# A nanobody against a DUF2958 protein, substitution by substitution

The target was a DUF2958 domain-containing protein from Halarsenatibacter silvermanii, and the sequence used may represent just one domain. Its binding site centred on β-strands bearing aromatic, aliphatic and acidic side chains, bordered by loops and helices.

Target sequence: MQLLTGEMRERLPTPEEIREEDDPKALAKFFHPTSGWSWYATAFDPEREIFLGLVDGQFLEYGTFSLAELEKASGALGLGVERDRFFDPLPISKLREKLERGEHV

Starting nanobody: EVQLQESGGGLVQAGGSLRLSCAASGSTISDKRMGWYRQAPGKQREVVAVIDLFGFTYYVDSVKGRFTISRDNAKNTVYLQMNSLKPEDTAVYYCNVRLHVFSPDQEWGKGTLVTVSS

Computed backbone of the complex, before any changes:
Amino acid sequence: MQLLTGEMRERLPTPEEIREEDDPKALAKFFHPTSGWSWYATAFDPEREIFLGLVDGQFLEYGTFSLAELEKASGALGLGVERDRFFDPLPISKLREKLERGEHV
Amino acid sequence: EVQLQESGGGLVQAGGSLRLSCAASGSTISDKRMGWYRQAPGKQREVVAVIDLFGFTYYVDSVKGRFTISRDNAKNTVYLQMNSLKPEDTAVYYCNVRLHVFSPDQEWGKGTLVTVSS
């Protein structure tokens, strides 16, 4: 599955474009079906191919993660990181609340 | 390459306080994920606290309300304020830096020993 589409590249702001936003929106979701990890992108730097967003892994962290790292996380089972095509964008503050309560996003 | 040097460990009585410092050199930490981990004798290293790029913090349940992680980007330094210390907090405390949230590329300090006596 292609993780970063031309449509996503158009929709995702750069980290610089959202630098001053207090509560940026999560605009895309990736997930790893077998590990339960999820990644929620608020921005993408096209030159370095690095996302900015919220990572729901061992615990919830906002920071950077690369496109290459998502592609490498596919593991030996052949089940790769997938893009959630039905993800509804929402502010990071709301997303954190839902995730902390175990709600579906 | 980032190099990390912890300080501030020592012997303290239960109920006391310590402040650990982690001075970073070789690169700035303002755009990096920073954390404190600890390892007690005979146990695996465990996360204690993490501070993310927005300044949000994570704490393991056993230290919530007692420990505070913070950073001072002008000094390129991360702190762990440890209050209401308990004997079970006795461990070697390690500072950790990562470029990305889950990247295998990370660096550790050498650790600082905290001993809490009853």

Numbering is sequential along each chain and follows no antibody scheme. All structures and binding effects were predicted by computation, with no experimental measurements involved. Each mutant was made from, and compared with, the best design so far.

## 1. D52S and F56I

In the binder's CDR2 loop, D52 hydrogen-bonded to the backbone of target Y62, and F56 rested against target R96. The double mutant D52S/F56I underperformed the starting design in silico. It could not be placed reliably on the target, and neither substitution could be blamed individually.

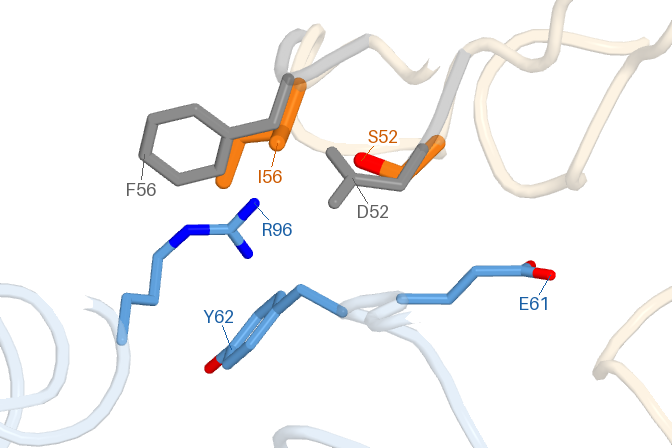
D52S and F56I laid onto the earlier pose, with old side chains gray, new ones orange, and target E61, Y62 and R96 blue. Dashes in these pictures mark polar contacts in a single prediction; some don't hold up in repeat predictions, and the text doesn't count them.

## 2. F56Y

F56Y added a hydroxyl to the ring beside target R96. Predicted affinity increased, and the substitution was carried forward. The tyrosine touched target L52 and Y62 and hydrogen-bonded to the backbone of P15, suggesting that a ring with a polar tip suited this partly hydrophobic surface.

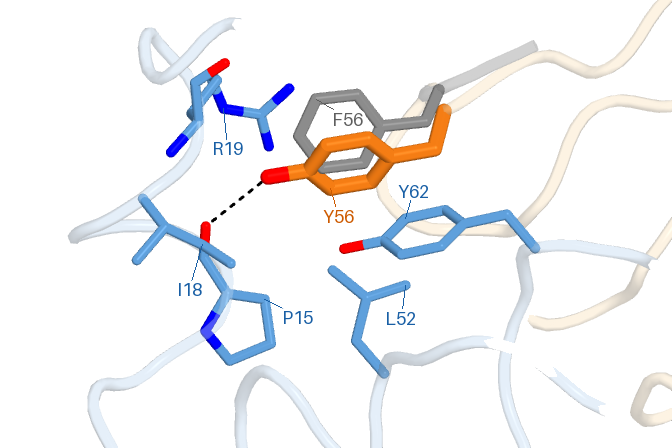
F56Y in the new pose, with target P15, I18, R19, L52 and Y62.

## 3. L53K

Binder L53 lay against target R48, I50 and T64. With L53K, predicted affinity decreased. The lysine found no stable partner and the pose shifted, perhaps because a positive charge was poorly suited to a patch containing arginine and isoleucine.

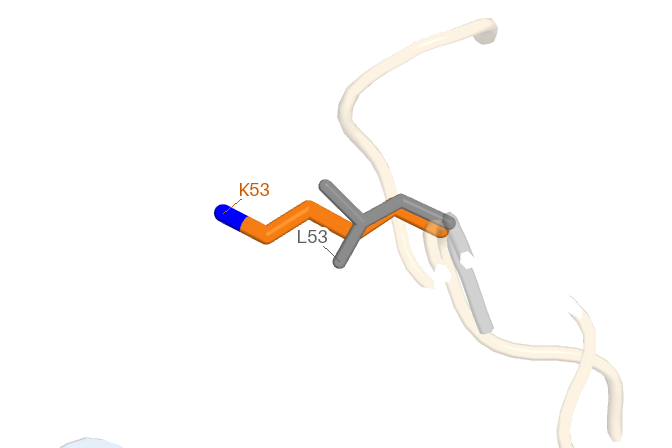
L53K in the new pose, with no target residue near enough to draw.

## 4. Y56K

Y56K removed the ring that met target L52 and Y62, along with its hydrogen bond to the P15 backbone. This mutant underperformed in silico. In a shifted pose, the lysine sat close to target R96, so both lost aromatic packing and charge repulsion may have contributed.

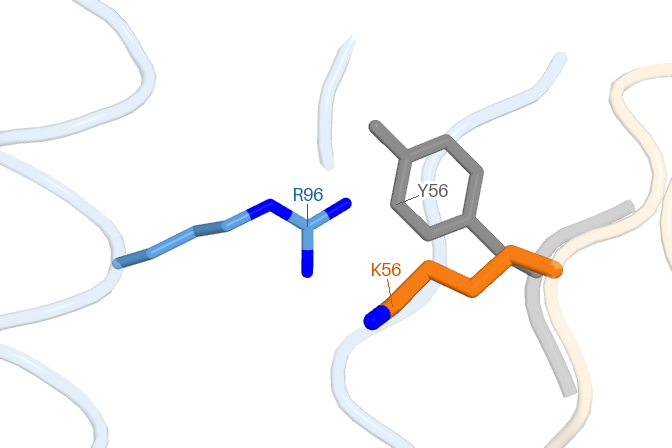
Y56K in the new pose, beside target R96.

## 5. F102T

In CDR3, F102 nestled among target W37, W39, F65, E69 and L70. F102T decreased predicted affinity. Threonine still reached the tryptophans and hydrogen-bonded to E69, but a short polar side chain probably covered this largely hydrophobic patch less well.

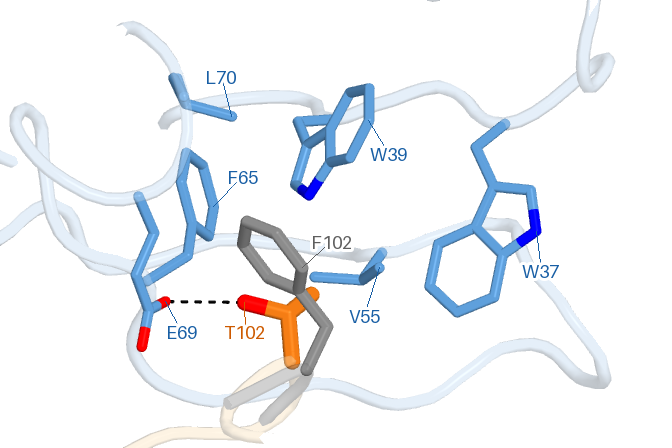
F102T among target W37, W39, F65, E69 and L70.

## 6. D52E

D52E lengthened an acidic side chain that now touched target T64. The mutant underperformed the best design so far in silico. Glutamate contacted target G63 and hydrogen-bonded to T64, so its own contacts did not explain the result. The cost may have arisen nearby, where binder L53 lost touch with target R48 and T64.

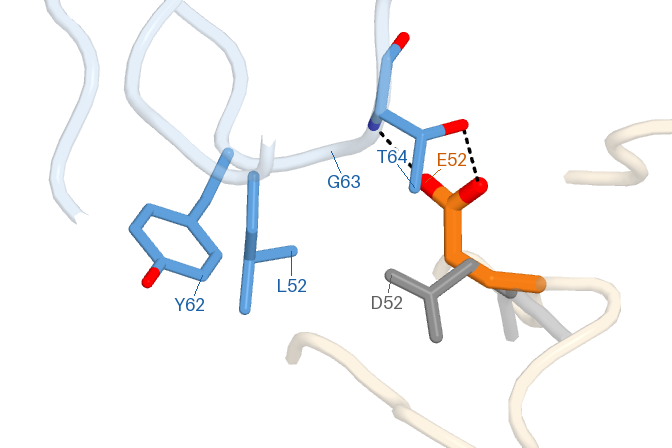
D52E near target L52, Y62, G63 and T64.

## 7. F54L

Binder F54 contacted target P15, D45, I50 and T64, and its backbone hydrogen-bonded to R19. Predicted affinity decreased with F54L. Leucine kept most of these partners, exchanging target D45 for R48, which hinted that a flat ring fitted better than a branched chain.

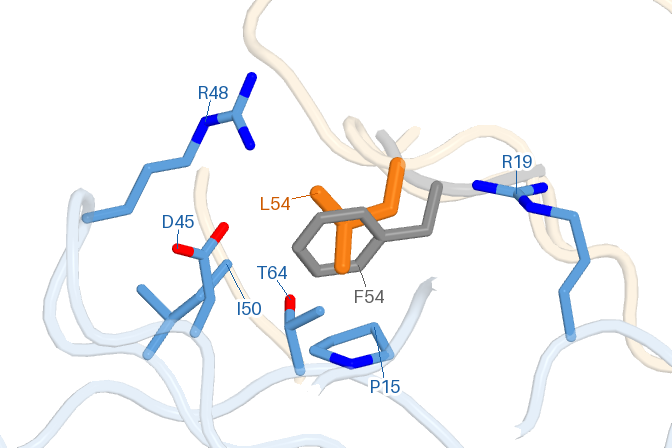
F54L with target P15, R19, D45, R48, I50 and T64.

## 8. Y58N and F102M

Y58N replaced a ring that only grazed target F59 and L60, while F102M replaced the ring among target W37, W39, F65, E69 and L70. Together they increased predicted affinity, and both were kept.

The pose shifted, with the asparagine touching target F59 and hydrogen-bonding to the L60 backbone. The methionine retained target W37, W39 and E69. The new hydrogen bond was a plausible source of the gain, but this mutant alone could not separate the substitutions.

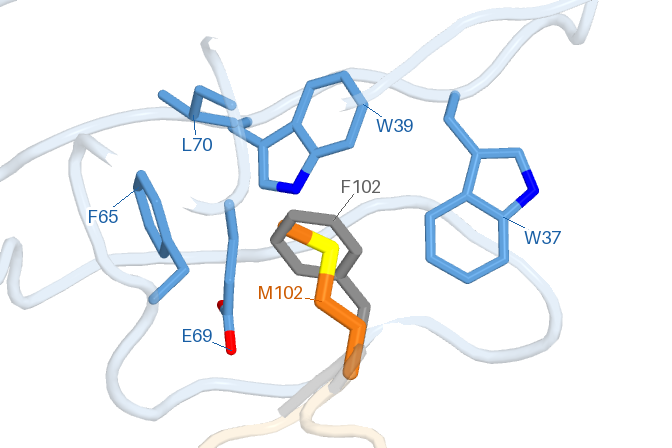
F102M beside target W37, W39, F65, E69 and L70.

## 9. R33D and V101P

R33, in CDR1, formed a salt bridge with target E61. V101, in CDR3, touched target V55, E61 and G63 and shared a backbone hydrogen bond with T64. Combining R33D with V101P decreased predicted affinity.

The nanobody adopted a different pose, with the aspartate hydrogen-bonded to target T64 and the proline against W37 and W39. Either the charge reversal or the altered backbone could have disfavored the earlier arrangement.

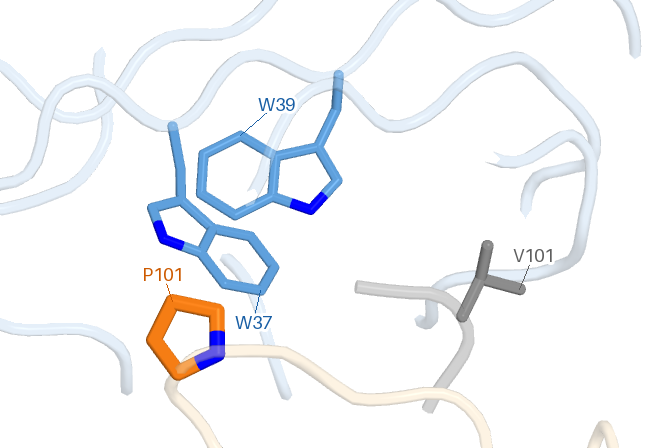
V101P in the new pose, with target W37 and W39.

## 10. V101P

On its own, V101P changed the residue paired with the backbone of target T64 while leaving binder R33 intact. Predicted affinity decreased sharply. Proline scarcely reached T64, and neighboring binder H100 lost its contact with target I50 and its hydrogen bond to T64. Proline lacks a backbone NH and restricts chain geometry, which probably disrupted the pairing with the target strand.

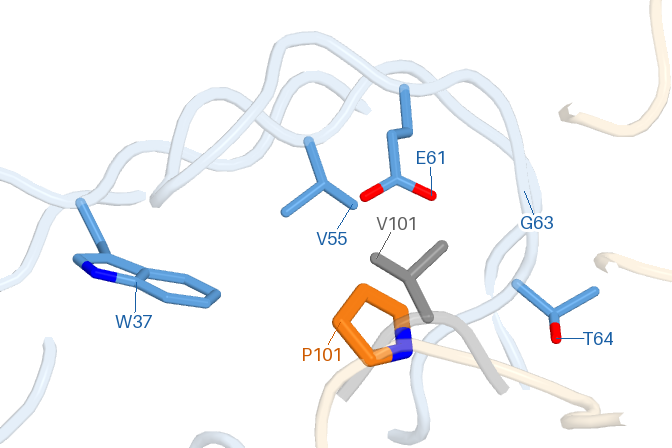
V101P near target W37, V55, E61, G63 and T64.

## 11. L53I

In the current pose, binder L53 touched target G63 and made a backbone hydrogen bond with Y62. L53I left predicted affinity essentially unchanged and was not adopted. Isoleucine lay against target Y62 and G63 without that bond, suggesting some tolerance for a similarly sized aliphatic group.

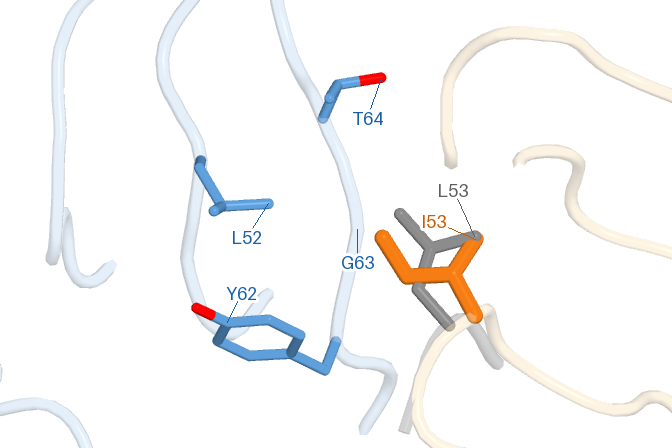
L53I beside target L52, Y62, G63 and T64.

## 12. D52F and S103L

Binder D52 now touched target E61 and Y62, hydrogen-bonded to the Y62 backbone and formed a salt bridge with R96. Binder S103 only brushed target E69. The D52F/S103L mutant underperformed by a wide margin in silico and yielded no reliable pose. Replacing a well-connected aspartate with a bulky ring was a plausible cause, although S103L could also have contributed.

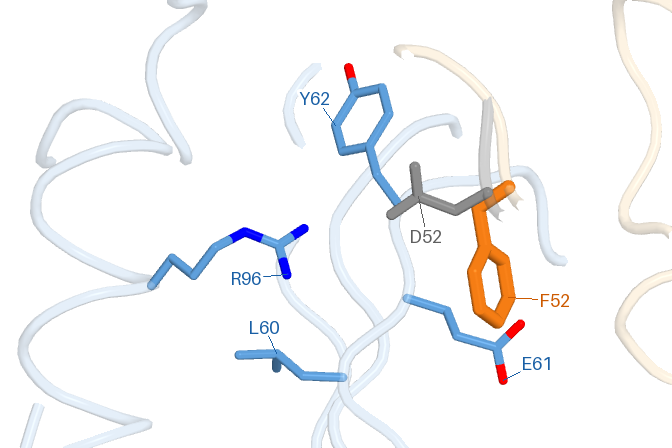
D52F laid onto the earlier pose, with target L60, E61, Y62 and R96.

## 13. V101F and S103K

V101F enlarged the side chain facing target V55, E61 and G63, while S103K replaced the serine at the edge of target E69. Predicted affinity decreased. Phenylalanine preserved the backbone bond to target T64 and also reached Y62, whereas lysine hardly engaged E69. These contacts offered no clear explanation.

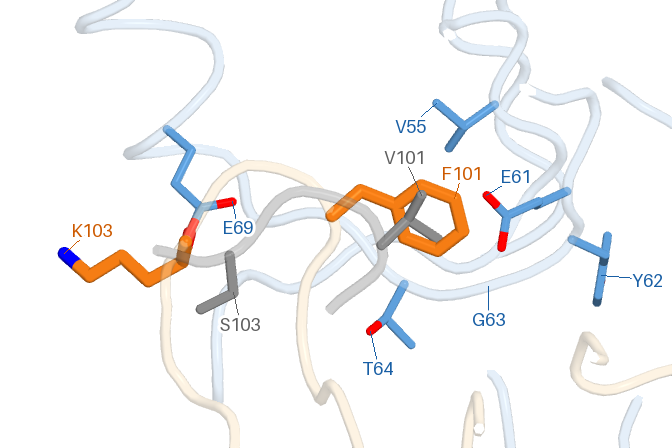
V101F and S103K with target V55, E61, Y62, G63, T64 and E69.

## 14. F54Y

F54Y added a hydroxyl to a ring that now rested on target P24 and Y62. The mutant outperformed the best design so far in silico and took its place.

The pose shifted, bringing the tyrosine against target P15, I50 and T64, with a hydrogen bond to D45. Binder L53 also regained target R48, I50 and T64. Phenylalanine had occupied this location earlier, and the hydroxyl probably helped anchor the ring there.

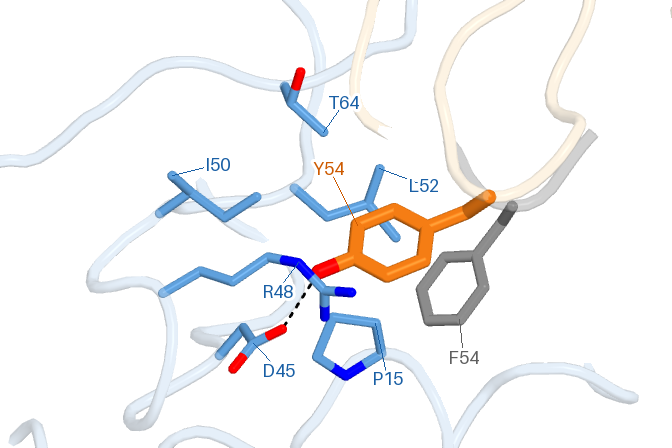
F54Y in the new pose, with target P15, D45, R48, I50, L52 and T64.

## 15. Y54S

Y54S kept a hydroxyl but removed the ring that touched target P15, I50 and T64. Predicted affinity decreased. The pose shifted, leaving serine beside target Y62 and hydrogen-bonded to R96. It was probably too short to cover the hydrophobic patch and reach target D45.

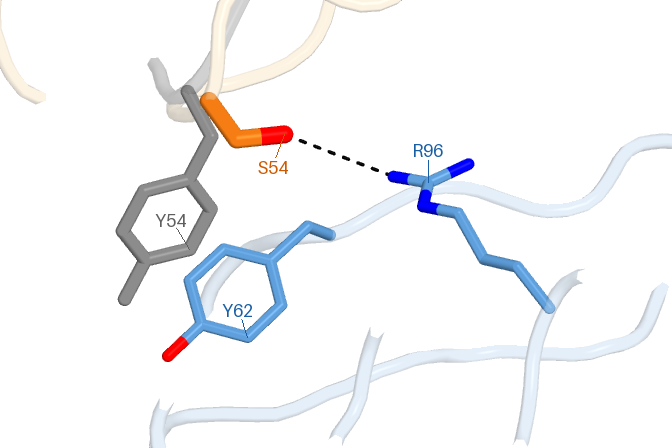
Y54S in the new pose, beside target Y62 and R96.

## 16. Y54H

Y54H put a smaller polar ring in place of the tyrosine bonded to target D45. In silico, this mutant also underperformed. Histidine settled on target P24 and Y62, and binder L53 lost its contacts with target R48, I50 and T64. Tyrosine's combination of ring, reach and hydroxyl appeared to matter.

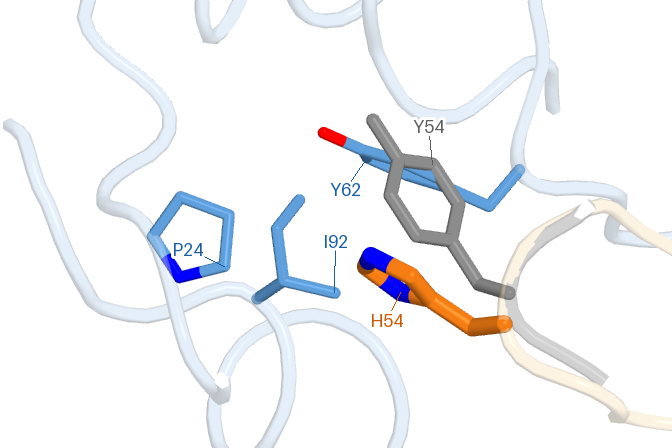
Y54H in the new pose, with target P24, Y62 and I92.

## 17. M102F

M102F restored the starting residue where methionine touched target W37, W39 and E69. Predicted affinity stayed about the same, and methionine was retained. The ring additionally reached target F65 and L70 without evident benefit, suggesting that either large hydrophobic side chain was sufficient.

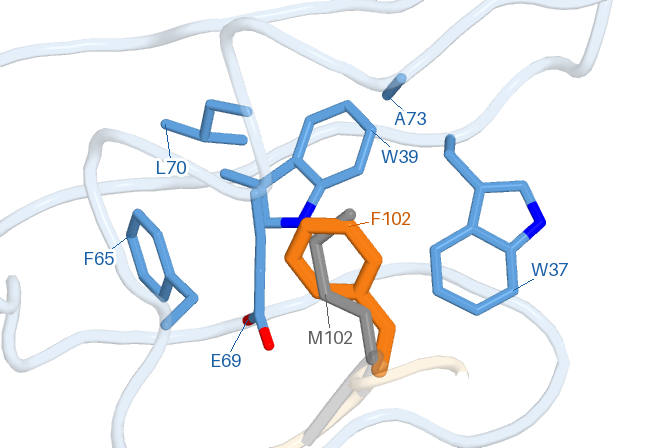
M102F among target W37, W39, F65, E69, L70 and A73.

## 18. N58Y

Binder N58 contacted target F59, E61 and Y62 and hydrogen-bonded to the Y62 backbone. The reversion N58Y caused a large decrease in predicted affinity. Tyrosine kept only the contact with target F59, probably because it could not approach the backbone as the compact amide did. Together with mutant 17, this pointed to Y58N as the useful substitution in mutant 8, although the background had since changed.

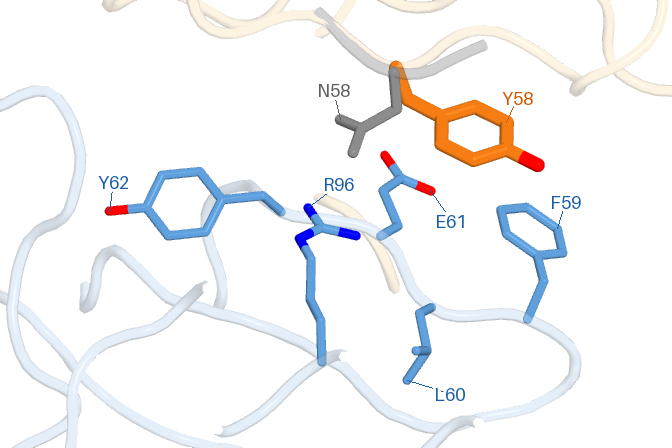
N58Y near target F59, L60, E61, Y62 and R96.

## 19. Y56F and N58P

Y56F removed the hydroxyl from the ring against target L52 and Y62, while N58P replaced the asparagine bonded to the target's Y62 backbone. The mutant underperformed severely in silico. Phenylalanine touched target P15, R19 and L52, and proline made only marginal contact with Y62. Losing the asparagine's hydrogen bond would fit mutant 18, but the effect of Y56F was not isolated.

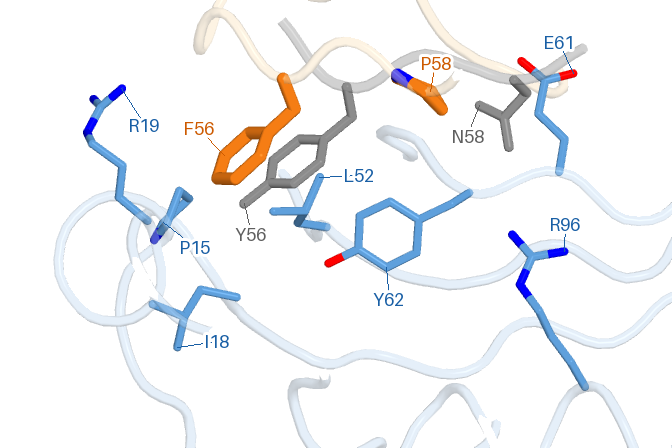
Y56F and N58P with target P15, I18, R19, L52, E61, Y62 and R96.

## The resulting design

Mutant 14 was the overall best. It carried F54Y, F56Y, Y58N and F102M, far outperformed the starting design in silico, and had a confidently predicted interface.

Final nanobody: EVQLQESGGGLVQAGGSLRLSCAASGSTISDKRMGWYRQAPGKQREVVAVIDLYGYTNYVDSVKGRFTISRDNAKNTVYLQMNSLKPEDTAVYYCNVRLHVMSPDQEWGKGTLVTVSS

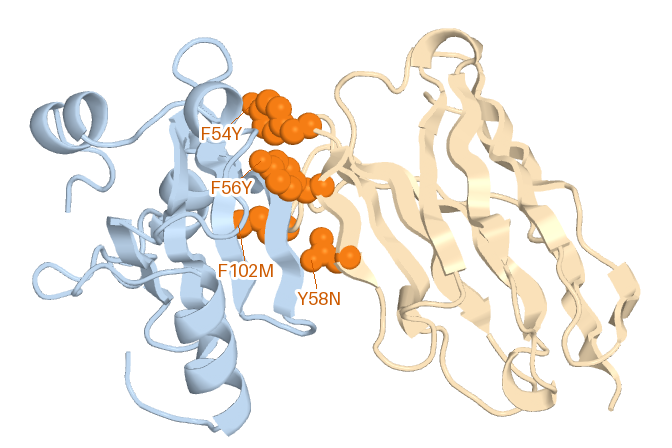
The final complex, with the target pale blue, the binder pale orange, and side chains that differ from the start as orange spheres.

## What this target wants from a binder

The predictions favored a binder that engaged the target's F59 to F65 segment through both backbone hydrogen bonds and side-chain packing. In CDR2, this meant an aliphatic residue at 53, a tyrosine at 54 reaching target D45, a tyrosine at 56 against target L52 and Y62, and an asparagine at 58 bonding to the target backbone.

In CDR3, they favored valine at 101, paired with the backbone of target T64, and methionine or phenylalanine at 102 against target W37 and W39. The final model also retained the salt bridge from binder R33 to target E61 and the hydrogen bond from binder H100 to target T64, though neither was tested alone.

The single substitutions argued against lysine at 53 or 56, glutamate at 52, smaller side chains at 54 and threonine at 102, and most strongly against tyrosine at 58 and proline at 101.